Mutating a nanobody against a cupin domain

The starting design is a 124-residue nanobody that sits with all three CDR loops against its target, an (S)-ureidoglycine aminohydrolase cupin domain-containing protein from Pseudomonadota.

Target: MSLLVTIDTNPSSEPKHSKCPPERLLEGDPSFKTWAQDASRGDTIKTGVWEATPGVNRSIKGETLEFCHIISGVIELTEEGQEPRIFRAGDSFVMKPGYVGTWKTIETVRKIYVVVS

Starting nanobody: EVQLVESGGGLVQPGGSLRLSCAASGFRVRGNTMGWFRQAPGQEREFVALIASGVGYTDYSDSAKGRFTISRDNAKNTVYLQMNSLKPEDTGVYFCAADWWYDEFGEREAYDYWGQGTQVTVSS

Co-folded model of the target and the binder:
Amino acid sequence: MSLLVTIDTNPSSEPKHSKCPPERLLEGDPSFKTWAQDASRGDTIKTGVWEATPGVNRSIKGETLEFCHIISGVIELTEEGQEPRIFRAGDSFVMKPGYVGTWKTIETVRKIYVVVS
Amino acid sequence: EVQLVESGGGLVQPGGSLRLSCAASGFRVRGNTMGWFRQAPGQEREFVALIASGVGYTDYSDSAKGRFTISRDNAKNTVYLQMNSLKPEDTGVYFCAADWWYDEFGEREAYDYWGQGTQVTVSS
Repeated sequence: MSLLVTIDTNPSSEPKHSKCPPERLLEGDPSFKTWAQDASRGDTIKTGVWEATPGVNRSIKGETLEFCHIISGVIELTEEGQEPRIFRAGDSFVMKPGYVGTWKTIETVRKIYVVVS
Repeated sequence: EVQLVESGGGLVQPGGSLRLSCAASGFRVRGNTMGWFRQAPGQEREFVALIASGVGYTDYSDSAKGRFTISRDNAKNTVYLQMNSLKPEDTGVYFCAADWWYDEFGEREAYDYWGQGTQVTVSS
């Protein structure tokens, strides 16, 4: 089995659908789609593609580190106590363990994520 | 190989309490969404509770809210369902389930792995 795994950023398979719970929802009615594509070191490292429609939700990482690369769309992230930042196609960032902030989807966003938990 | 093994079921009187356990192997409970479901004879399996990966957001069915508590012990790789104020309508086989996909908030449906279940009977 190959150790080189391709990430399909435009998958045709059915995603897993989810919604923002009321406790995390700040504005709108965003919908989320997830396409899981790889898991490594058992289930410690997971890679996939995620999509969200416009809305605002809280993002709380706890012990998780999450790397994101934005494929398309526009988001505004505001870490607690800091100024908001805009990210769009081609941008990448890391939310480290302990991160708490606001994830605002301005234009439907698609990202590659890598989570370590 | 992923395995989920439920235990802690039994016969209990109305108003009583039970604590169900789900021992997991082949994956880590903290990294996955874990759920409890139940099925009475002749009924469809129904959602009871979930605890999401990451910080552990929890969600409950209407019938479980206020009476049941889902929790996990990462060191023992085990998920629990504390059931209080039990009613005859809570009778059924309780199943532990796991969702391998990453989802910060969890989901009530489409779980990948299932245990064999443990019987809970609430009767006077």

CDR1 meets target D43, T44 and K46, while CDR2 touches target P21, E23, I60 and G62. CDR3 lays aromatic rings across the target's strands and an adjoining loop, and forms salt bridges with target K16, R24 and K61.

Numbering is sequential along each chain. Mutated positions are always the nanobody's, and the residues they contact are the target's. Every structure and effect on binding here is a computed prediction, with nothing measured.

1. Problem: G31 and A110 make backbone hydrogen bonds to target K46 and K16, respectively. What do G to A at position 31 and A to G at position 110 do to affinity? Solution: They reduce predicted affinity. No reliable pose emerges, so contacts cannot show which mutation is responsible.

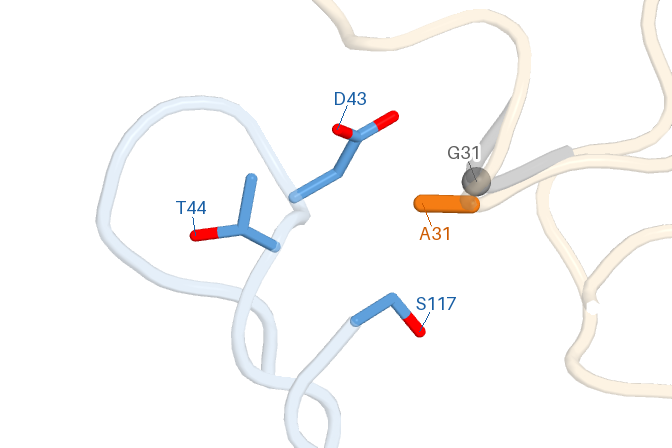
G to A at position 31 near target D43, T44 and S117, with the old residue gray, the new orange and the target blue. In every panel, a dashed line is a polar contact in that particular model; the text counts only contacts that most of the models share.

2. Problem: R28 forms a salt bridge with target D43 and contacts T44 and S117. Y102 hydrogen-bonds to E66 and lies against Y113 and V115. How would R to T at position 28 and Y to F at position 102 change engagement? Solution: Modelled engagement weakens. The pose is uncertain, though losing the charge or the hydroxyl may contribute.

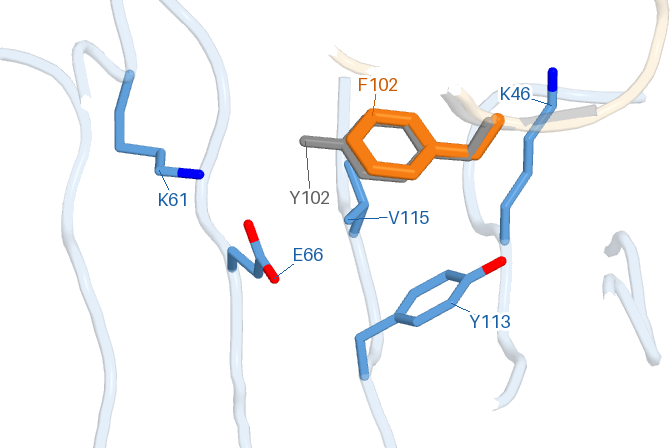
Y to F at position 102, near target E66, Y113 and V115.

3. Problem: F27 grazes target D43, and the A110 backbone bonds to K16. Do F to K at position 27 and A to Y at position 110 make a better binder? Solution: No, a worse one is predicted. Without a dependable pose, the cause stays open.

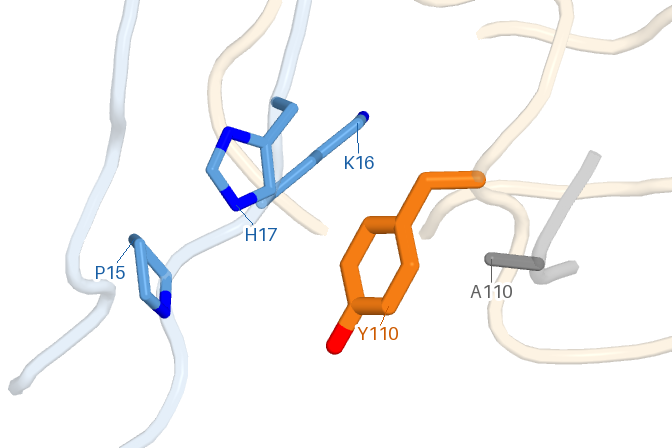
A to Y at position 110, near target P15, K16 and H17.

4. Problem: W101 rests on target P15, K16, T34 and A36, and F105 on C20, P21, R24 and F32. Do W to Y at position 101 and F to W at position 105 compromise recognition? Solution: No, predicted recognition improves greatly, and both carry forward. Y101 gives up only P15. W105 keeps the packing and adds a hydrogen bond to the K19 backbone. Its indole NH, which phenylalanine lacks, plausibly helps, although either mutation could drive the gain.

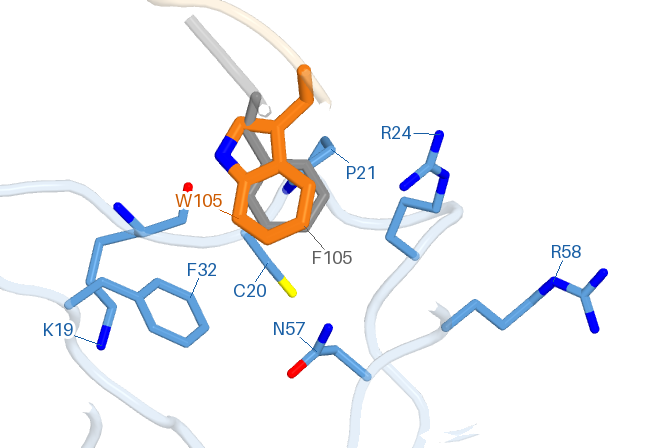
F to W at position 105, near target K19, C20, P21, R24 and F32.

5. Problem: V55 now touches target K61, and Y101 covers K16, T34 and A36. What do V to P at position 55 and Y to G at position 101 do to affinity? Solution: Predicted affinity falls below that of the best design so far. P55 touches I60, K61 and G62, but G101 offers only a backbone bond to K46. Lost ring packing is a likely cost.

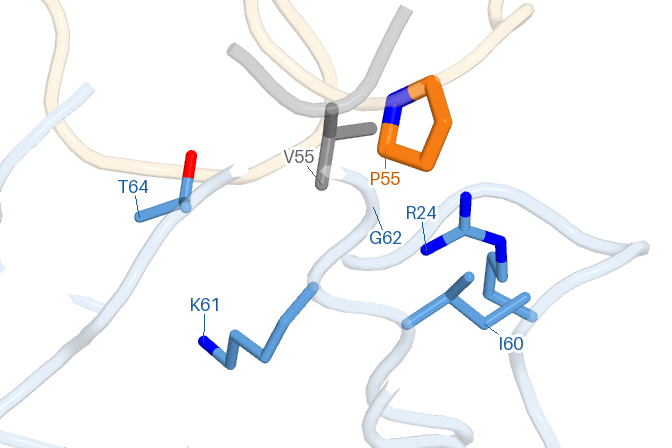
V to P at position 55, near target I60, K61 and G62.

6. Problem: Y102 now hydrogen-bonds to target K61 and touches V115, while D103 brushes S18. How would Y to I at position 102 and D to N at position 103 change engagement? Solution: Computed engagement weakens sharply. I102 touches K46 and V115, and N103 has no lasting partner. Losing tyrosine's reach and polar tip may matter here.

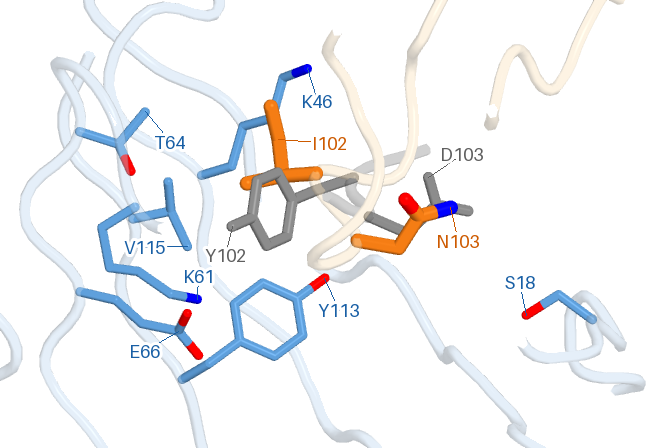
Y to I at position 102 and D to N at position 103, near target S18, K46, K61 and V115.

7. Problem: G54 skims target E63, T64 and S117, and Y101 covers K16, T34 and A36. Do G to P at position 54 and Y to P at position 101 make a better binder? Solution: No, a far worse one is expected. P54 meets T64 and S117, but P101 retains only K16. Reduced packing or proline's backbone constraints could be responsible.

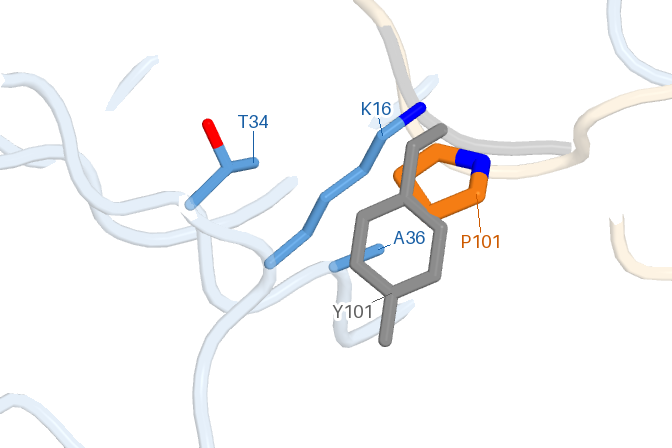
Y to P at position 101, near target K16, T34 and A36.

8. Problem: Y57 touches target P21 and hydrogen-bonds to E23, while Y102 contacts K61 and V115. Do Y to R at position 57 and Y to N at position 102 compromise recognition? Solution: Yes, predicted recognition suffers badly. Neither replacement holds a stable contact and the nanobody shifts, suggesting that one or both tyrosines help seat it.

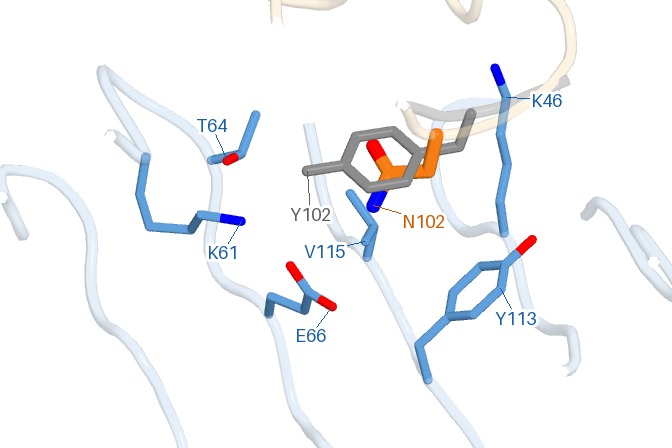
Y to N at position 102, near target K61, E66 and V115.

9. Problem: The G31 backbone bonds to target K46, and Y102 contacts K61 and V115. What do G to Q at position 31 and Y to R at position 102 do to affinity? Solution: They greatly reduce predicted affinity. No trustworthy pose results, so crowding by glutamine or repulsion between arginine and the target's lysines remains conjecture.

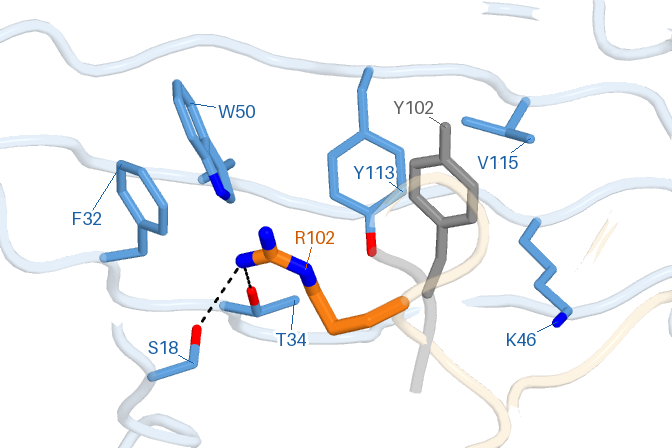
Y to R at position 102, near target K46, Y113 and V115.

10. Problem: G31 bonds to target K46, and D103 only brushes S18. How would G to A at position 31 and D to I at position 103 change engagement? Solution: Modelled engagement strengthens, and both are kept. A31 retains the backbone bond and adds packing against D43 and T44, while I103 settles against K16 and S18. The extra nonpolar contact probably helps. A31 also appeared in the poorer design of trial 1, so its accompanying mutation seems to matter.

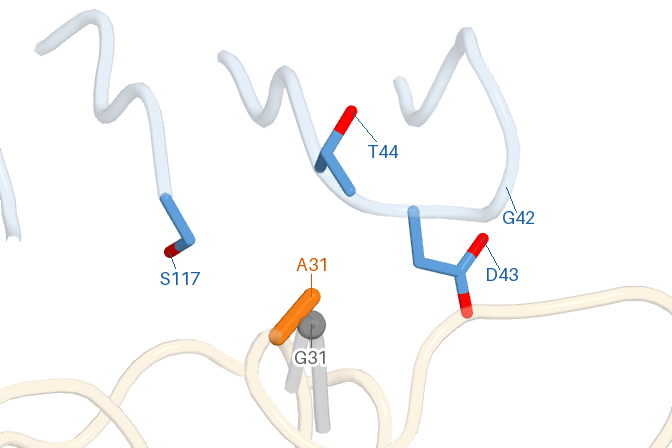
G to A at position 31, near target G42, D43 and T44.

11. Problem: W105 bonds to the target's K19 backbone and covers C20, P21, R24 and F32, while A110 bonds to K16. Do W to V at position 105 and A to W at position 110 make a better binder? Solution: No, a much worse one is predicted. The nanobody cannot be placed reliably. Valine may be too small, or the new tryptophan too bulky.

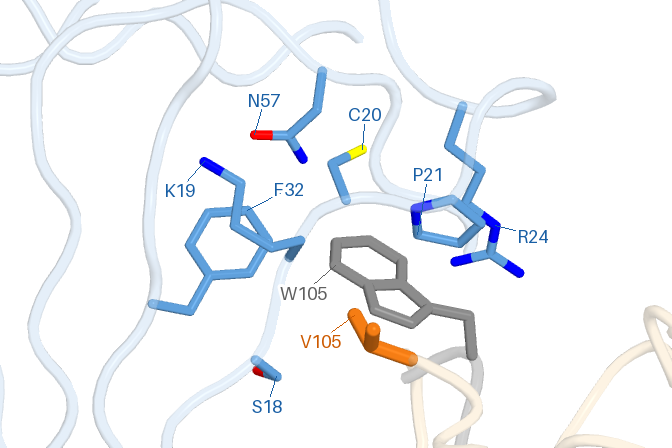
W to V at position 105, near target K19, P21 and F32.

12. Problem: W105 occupies that same patch, and E109 grazes target K16. Do W to L at position 105 and E to D at position 109 compromise recognition? Solution: Yes, computed recognition drops steeply. L105 keeps most of the packing and reaches N57 but loses K19, and D109 has no steady partner. Hydrophobic contact alone may not replace the indole.

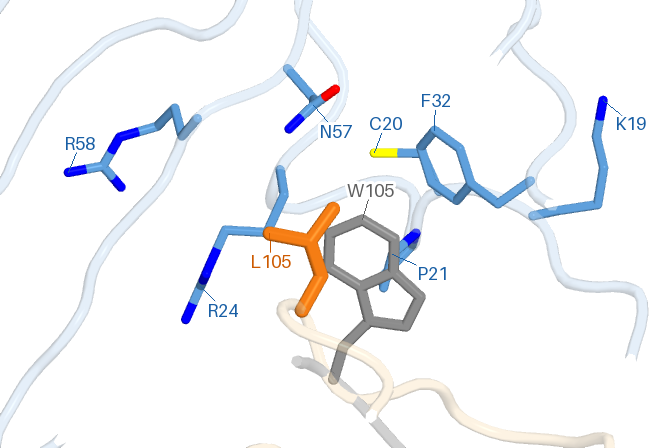
W to L at position 105, near target K19, F32 and N57.

13. Problem: V55 lies against target I60 and G62, and Y57 contacts P21 and E23. What do V to G at position 55 and Y to I at position 57 do to affinity? Solution: They lower expected affinity. G55 loses contact, and I57 touches only R24. Less packing and the missing hydrogen bond to E23 probably contribute.

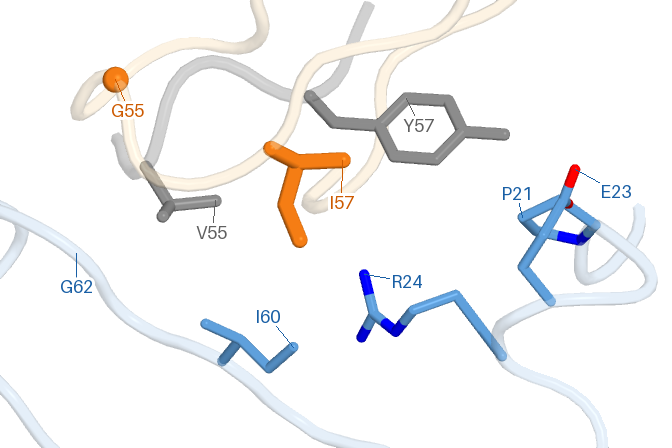
Y to I at position 57 and V to G at position 55, near target P21, E23, R24, I60 and G62.

14. Problem: W100 rests on target A36, D38 and A39, its backbone bonded to K46. W105 holds the patch beside K19. How would W to L at position 100 and W to F at position 105 change engagement? Solution: Predicted engagement weakens greatly. L100 keeps only the backbone bond, and F105 still packs but loses K19. Either uncompensated loss could explain the drop.

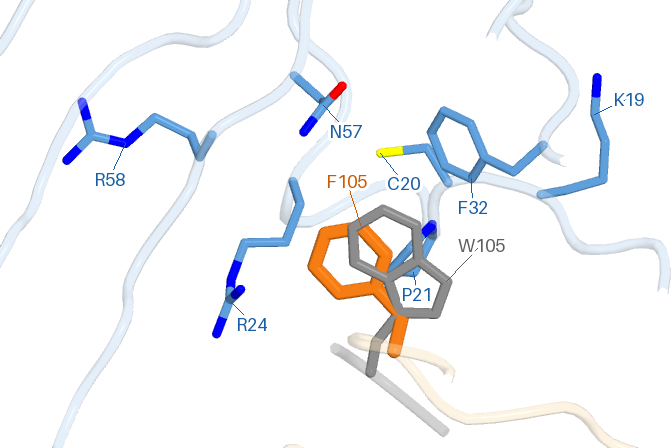
W to F at position 105, near target K19, P21, R24 and F32.

15. Problem: V55 touches target I60 and G62, and W100 contacts A36, D38, A39 and K46. Do V to E at position 55 and W to R at position 100 make a better binder? Solution: Yes, predicted binding improves, and both carry forward. E55 forms a salt bridge with R24 and still touches I60. R100 forms one with D43 and keeps the K46 bond. Complementary charges appear to outweigh the lost packing, though neither mutation is tested alone.

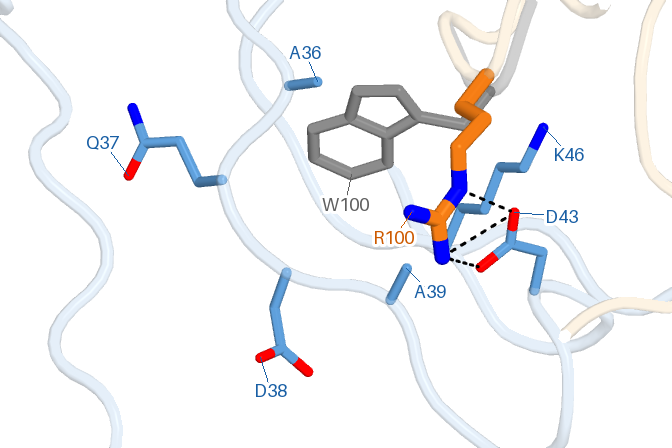
W to R at position 100, near target A36, D38, D43 and K46.

16. Problem: G54 skims target K61, E63 and T64. Y102 hydrogen-bonds to K61 and E66 and lies on Y113 and V115. Do G to Y at position 54 and Y to V at position 102 compromise recognition? Solution: No, modelled recognition is about the same, and neither is kept. V102 touches only K16, but Y54 bonds to S59 and the I60 backbone and leans on K61, perhaps offsetting the loss.

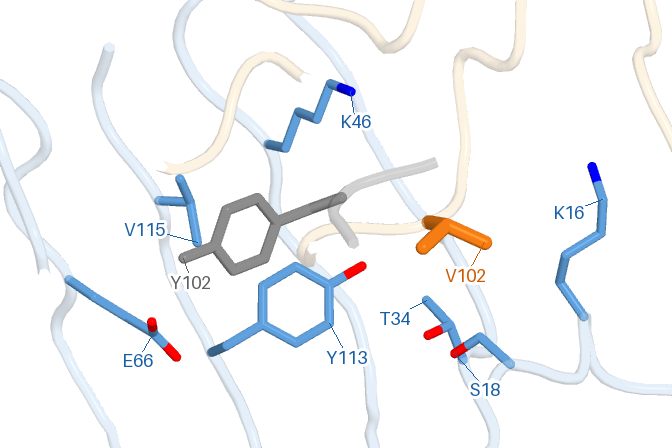
Y to V at position 102, near target K16, E66, Y113 and V115.

17. Problem: Y101 covers target K16, T34 and A36. E104 forms salt bridges with R24 and K61 and bonds to the I60 backbone. What do Y to H at position 101 and E to H at position 104 do to affinity? Solution: They leave predicted affinity roughly unchanged, so the best design so far stands. H101 retains K16 and A36, while H104 touches only W50. The contacts do not explain why losing two salt bridges costs so little.

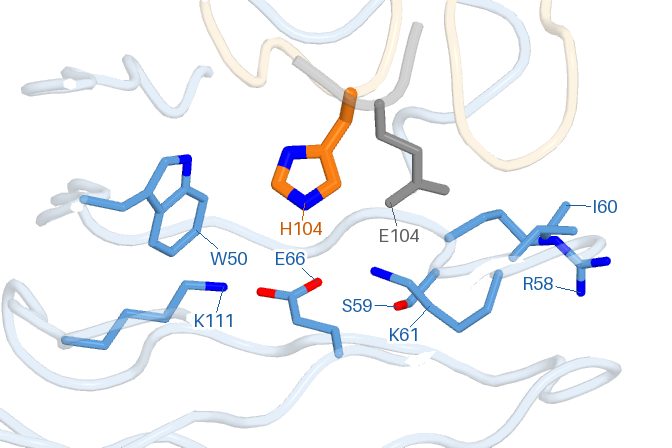
E to H at position 104, near target W50, I60 and K61.

The best design overall comes from trial 15. It combines A31, E55, R100, Y101, I103 and W105, and is predicted to bind far better than the start.

Final nanobody: EVQLVESGGGLVQPGGSLRLSCAASGFRVRANTMGWFRQAPGQEREFVALIASGEGYTDYSDSAKGRFTISRDNAKNTVYLQMNSLKPEDTGVYFCAADRYYIEWGEREAYDYWGQGTQVTVSS

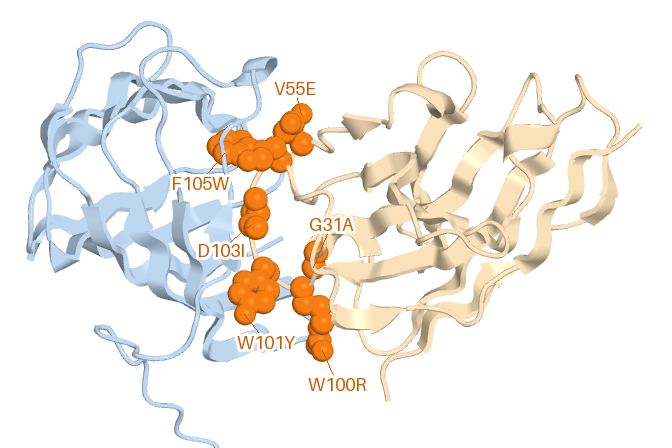
The final complex, with the target pale blue, the nanobody pale orange and side chains that differ from the start as orange spheres.

The predictions favor an interface built around CDR3. Position 105 suits tryptophan, which covers target C20, P21, R24 and F32 while bonding to the K19 backbone. Position 101 suits a ring over target K16 and A36. Tyrosines at 57 and 102 combine packing with hydrogen bonds, the first to target E23 and the second to K61 and E66. Around these, the predictions favor two pairs: nonpolar A31 with I103, and acidic E55 with basic R100, which face target R24 and D43.

They argue against shrinking 105, putting glycine or proline at 101, and removing either anchoring tyrosine at 57 or 102 without new contacts elsewhere. Because every trial paired two mutations, each single-position preference remains an inference.